# Varying an antibody Fv against UPF0102 protein PvtlMGM1_1493

The target is UPF0102 protein PvtlMGM1_1493, from Bacteroidales: MAEHNDFGQWGERVAADFLEQKGYGIMRRNWRFGHRDIDIIAVDRDTLVIAEVKTRAGNTLTEPETAVDSRKMRSLAMAANAFVKKHGIDAPIRFDIIAVTGASGGEYSINHIKDAFTPLPY

The starting binder is an antibody Fv: VH: QVQLVQSGAEVKKPGASVKVSCKGSGYTLDYNSMHWVRQAPGQRLEWIGEIDLKNGEARYNQKFKGRVTLTVDISASTAYMELSSLRSEDTAVYYCARSSNILRTISIWGQGTLVTVSS VL: DVVMTQSPLSLPVTPGEPASISCRSSQSLVNDEWGIRLNWYLQKPGQSPQLLIYGGLILASGVPDRFSGSGSGTDFTLKISRVEAEDVGVYYCMQQLHYPYTFGQGTKVEIK

The site spans strands bearing the target's Gly25, Met27, Arg28, Val43, Thr47 and Leu48, a loop holding Arg45 and Asp46, and a stretch from helical His87 into the loop at Gly88 to Ala91. It mixes nonpolar surface with charged side chains.

Binder residues are marked VH or VL and numbered sequentially along each chain, while unmarked residues belong to the target. Every structure and outcome here comes from computer prediction, with nothing measured at the bench. Each trial makes one swap in the incumbent, the best design so far, and is compared with it.

## CDR-H3 and the light-chain loops

What does VH p.Ile102Asp do in CDR-H3? The predicted effect is strongly negative. VH Ile102 rests against Val43, Thr47, Leu48, Ile89 and Ala91, a largely hydrophobic patch, and with aspartate the complex has no reliable predicted arrangement. A likely reason is the cost of stripping water from a charge to set it on nonpolar surface.

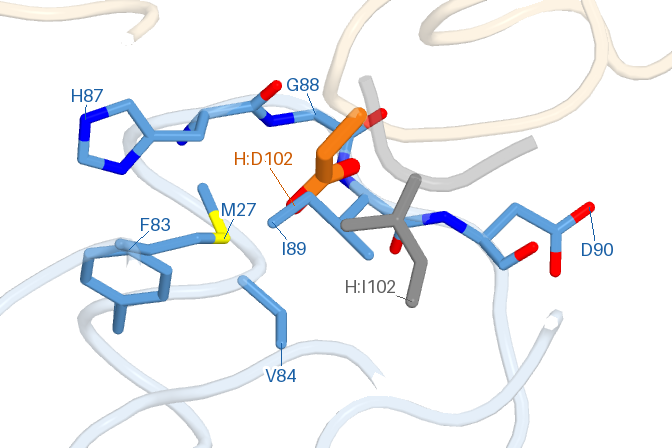
VH p.Ile102Asp is overlaid on the incumbent's pose, with the old side chain gray, the new one orange, and target residues including Met27, His87 and Ile89 blue. The close-ups each come from a single predicted structure, whose polar contacts are dashed; a bond that most other predictions lack is treated as absent in the text.

How does VL p.Ala60Trp fare in CDR-L2? The variant is predicted to bind worse. Both residues hydrogen-bond to Arg45 through their own backbone, so the differences lie elsewhere: VH Asn101 gains contact with Asp90, while VH Ile102 loses Ile89. The bulky ring may shift how the Fv sits without adding a contact of its own.

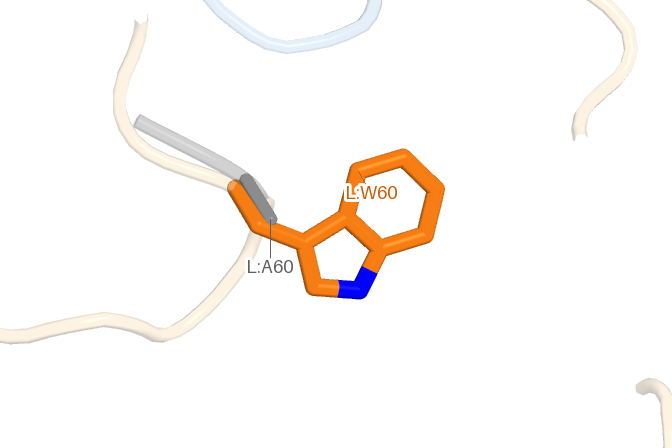
VL p.Ala60Trp is shown with no target residue near enough to draw.

What about VL p.Trp34His in CDR-L1? The predicted effect is neutral, and tryptophan stays. Its large ring lies against Met27 and His87, which the smaller histidine only grazes. Close packing at this position seems to be dispensable.

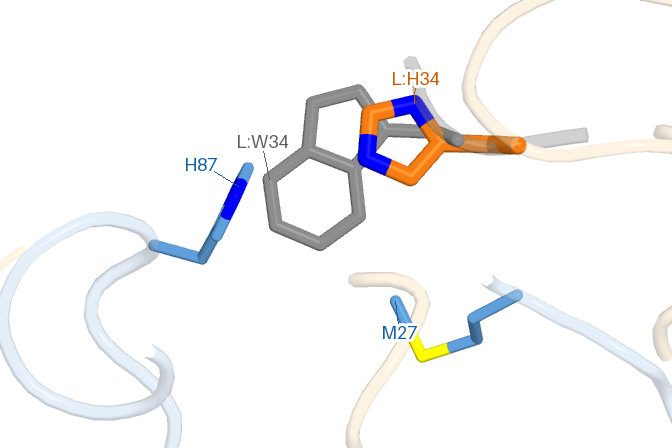
VL p.Trp34His appears beside the target's Met27 and His87.

What happens with the uncharged amide of VH p.Ile102Asn? This variant is predicted to bind far worse. Isoleucine's packing around Val43 and Leu48 gives way to a complex that cannot be placed with confidence. Charge alone therefore seems not to explain the aspartate result, and polarity itself may suit this patch poorly.

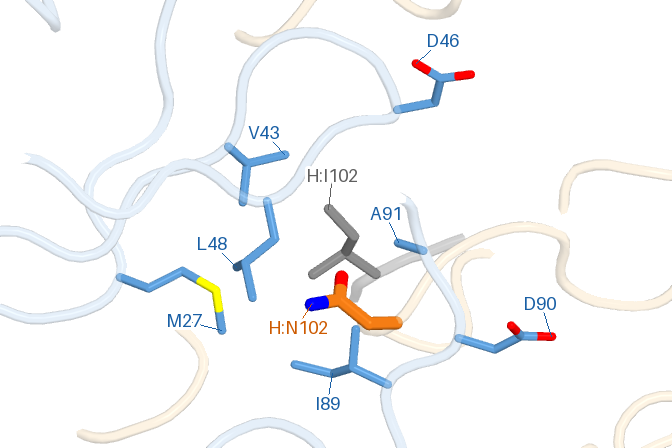
VH p.Ile102Asn is laid onto the incumbent's pose near the target's Val43, Leu48, Ile89 and Ala91.

How does CDR-L2 respond to VL p.Ile58Trp? The predicted effect is negative, and by a wide margin. VL Ile58 fits against Gly25, Val43 and Arg45, whereas the tryptophan variant has no dependable docking. Glycine lets a partner come close to the strand, and that close approach may leave too little room for an indole.

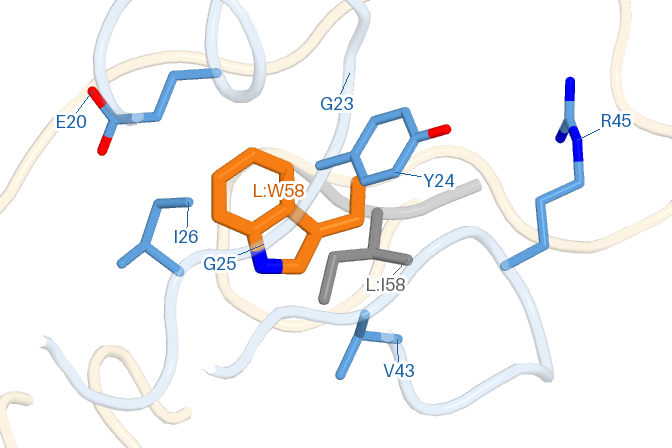
VL p.Ile58Trp is drawn with target residues including Gly25, Val43 and Arg45.

What comes of the longer acid in VH p.Ile102Glu? It is predicted to bind far worse, with no trustworthy pose to replace isoleucine's hydrophobic contacts. An extra methylene apparently cannot offset the carboxylate. Together, the three polar replacements suggest that this position needs a nonpolar side chain.

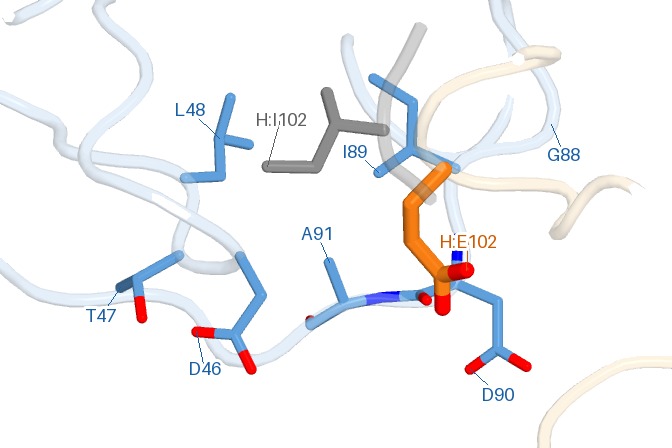
VH p.Ile102Glu is superimposed on the incumbent's pose near the target's Asp46, Leu48, Ile89 and Asp90.

## Around Gly88 and His87

Does VH p.Tyr31Phe in CDR-H1 make a difference? Predicted binding is about the same, so tyrosine remains. Either ring rests on Gly88, which suggests that the hydroxyl contributes little.

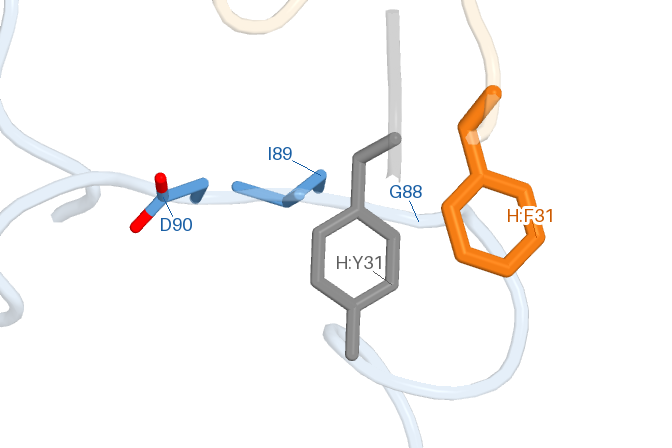
VH p.Tyr31Phe is shown with the target's Gly88, Ile89 and Asp90.

What follows from VH p.Arg104Tyr in CDR-H3? The predicted effect is negative. Tyrosine keeps arginine's hydrogen bond to the His87 backbone, and VH Asn101 gains contact with Asp90, but VH Ile102 loses its hold on Leu48 and Ile89. The rigid ring may reposition the loop at the expense of hydrophobic packing.

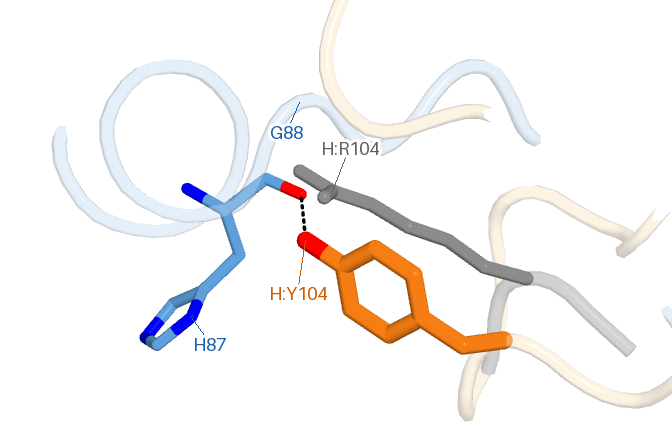
VH p.Arg104Tyr appears next to the target's His87 and Gly88.

## Around Met27, Val43 and Arg45

What does an aromatic ring do in VH p.Leu103Phe? The predicted effect is neutral, and the swap is not kept. This CDR-H3 leucine touches Met27, and phenylalanine reaches Val43 as well. Either hydrophobic side chain appears adequate, and an added contact need not mean a better design.

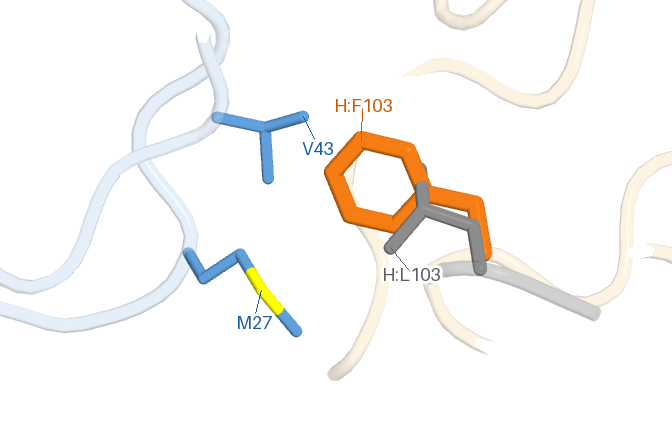
VH p.Leu103Phe is drawn with the target's Met27 and Val43.

Does moving a side-chain branch matter, as in VL p.Leu59Ile? The variant is predicted to bind about as well, leaving the starting design as the incumbent. Both isomers lean on Arg45 from CDR-L2, so this contact seems tolerant of small differences in shape.

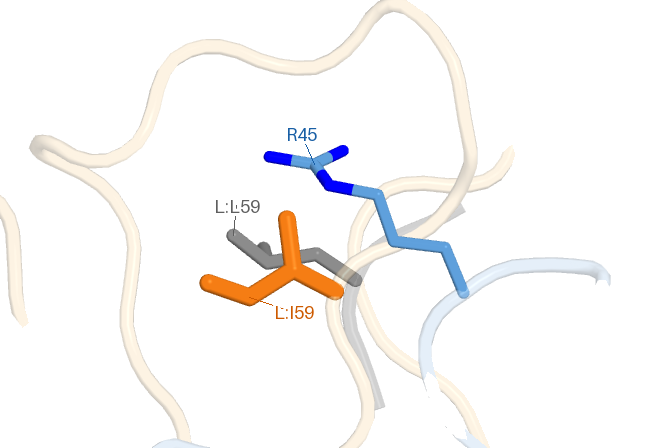
VL p.Leu59Ile sits beside the target's Arg45.

## The Asp90 and Asp46 loops

How does VH p.Ser100Lys play out in CDR-H3? The predicted effect is positive, and this variant becomes the incumbent. Serine has no consistent target contact, while lysine just brushes Asp90. Attraction between opposite charges, which needs no tight packing, is a plausible explanation, though so faint a contact cannot establish it.

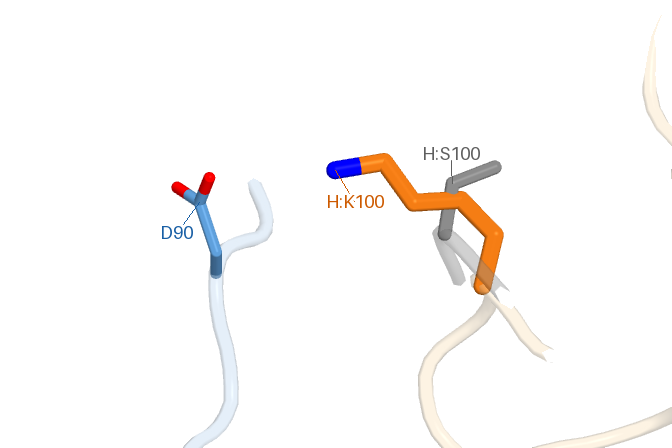
VH p.Ser100Lys is shown with the target's Asp90.

With VH Lys100 in place, what does VL p.Ala60Ser do? Predicted binding is essentially unchanged, so alanine stays. The backbone hydrogen bond to Arg45 persists, and the hydroxyl finds no target partner. Set beside the tryptophan trial, this suggests that small residues suit the position.

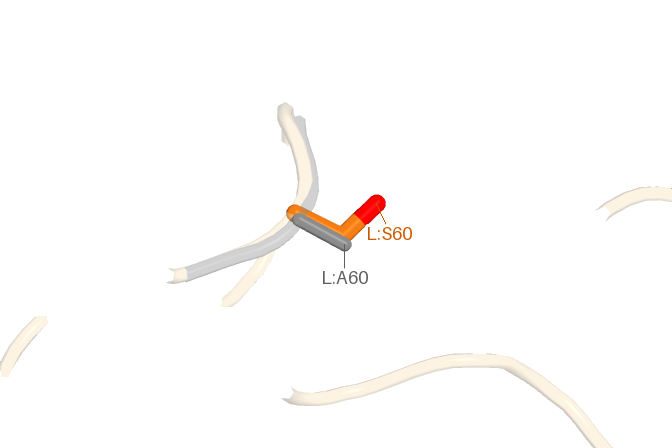
VL p.Ala60Ser appears with no target residue close enough to include.

What happens when VH p.Ile102Pro puts a proline into CDR-H3? The variant is predicted to bind better and takes over as the incumbent. Proline keeps the contacts with Val43, Thr47, Leu48 and Ala91, and trades Ile89 for Asp46. Its neighbors close in on Asp90: VH Arg98 forms a salt bridge, VH Lys100 settles against it, and VH Asn101 makes a backbone-to-backbone hydrogen bond. Meanwhile, VL Leu57 loses contact with Gly23.

Unlike the polar replacements, proline preserves a hydrocarbon surface, and its ring may hold the loop in a shape that suits Asp90. It is tested only alongside VH Lys100, so its benefit could depend on that lysine.

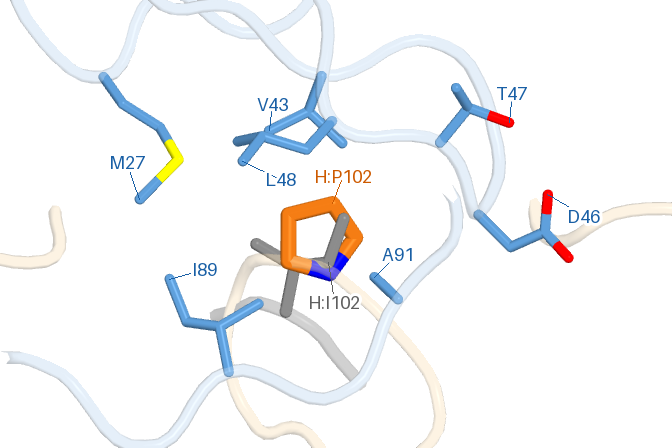
VH p.Ile102Pro is drawn among target residues including Val43, Asp46, Thr47, Leu48 and Ala91.

How does VL p.Ala60Ser fare on the proline background? The predicted effect is again neutral, and alanine is retained. Serine keeps the backbone bond to Arg45 and now hydrogen-bonds to Asp46, which also gains a contact from VH Asn101 and a bond from the VL Ser61 backbone. The contacts do not explain why these additions bring no advantage.

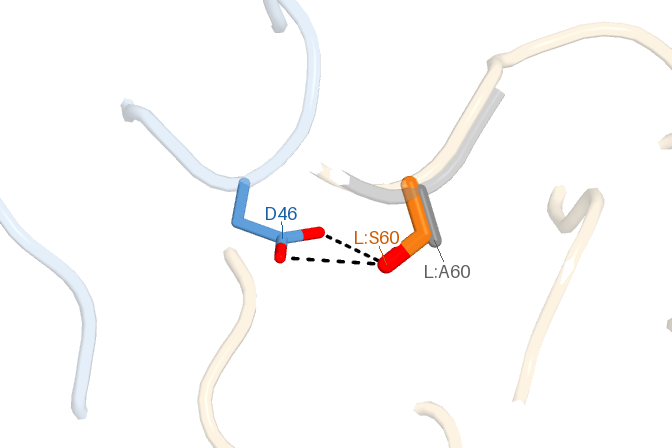
VL p.Ala60Ser is shown beside the target's Asp46.

## The whole interface

The best design carries VH p.Ser100Lys/p.Ile102Pro. It is predicted to bind far better than the start, with a confidently modelled interface.

Its sequence is: VH: QVQLVQSGAEVKKPGASVKVSCKGSGYTLDYNSMHWVRQAPGQRLEWIGEIDLKNGEARYNQKFKGRVTLTVDISASTAYMELSSLRSEDTAVYYCARSKNPLRTISIWGQGTLVTVSS VL: DVVMTQSPLSLPVTPGEPASISCRSSQSLVNDEWGIRLNWYLQKPGQSPQLLIYGGLILASGVPDRFSGSGSGTDFTLKISRVEAEDVGVYYCMQQLHYPYTFGQGTKVEIK

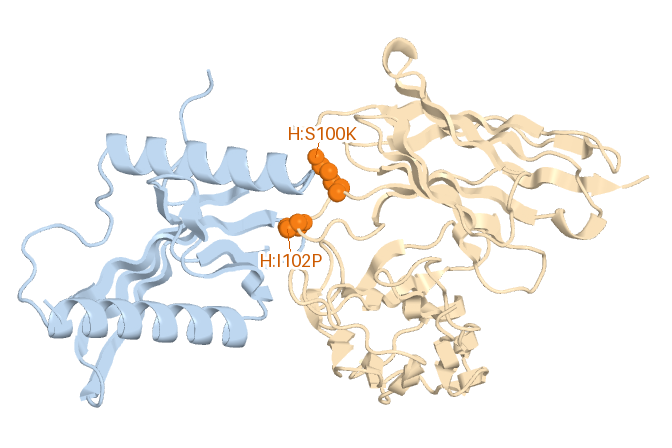
The whole final complex shows the target in pale blue and the binder in pale orange, with the side chains of VH p.Ser100Lys/p.Ile102Pro as orange spheres.

The predictions favor a compact, nonpolar residue at VH 102 against Val43, Thr47, Leu48 and Ala91, with proline the best of those tried. Around it, they favor positive charge toward Asp90, where VH Arg98 and VH Lys100 both form salt bridges in the final model. Leucine and phenylalanine serve equally at VH 103 over Met27, while arginine is preferred to tyrosine at VH 104 by the His87 backbone.

On the light chain, the favored design surrounds Arg45 with packing from VL Tyr54, VL Ile58 and VL Leu59, backbone hydrogen bonds from VL Ala60 and VL Val63, and a salt bridge from VL Asp65. VL Glu33 pairs with Arg28 and VL Ser61 with Asp46, though neither position is varied here. VH 31, VL 34 and VL 59 tolerate the related side chains tried. The changes to avoid, on these predictions, are acidic or amide side chains at VH 102, tyrosine at VH 104, and the bulk of tryptophan at VL 58 or VL 60.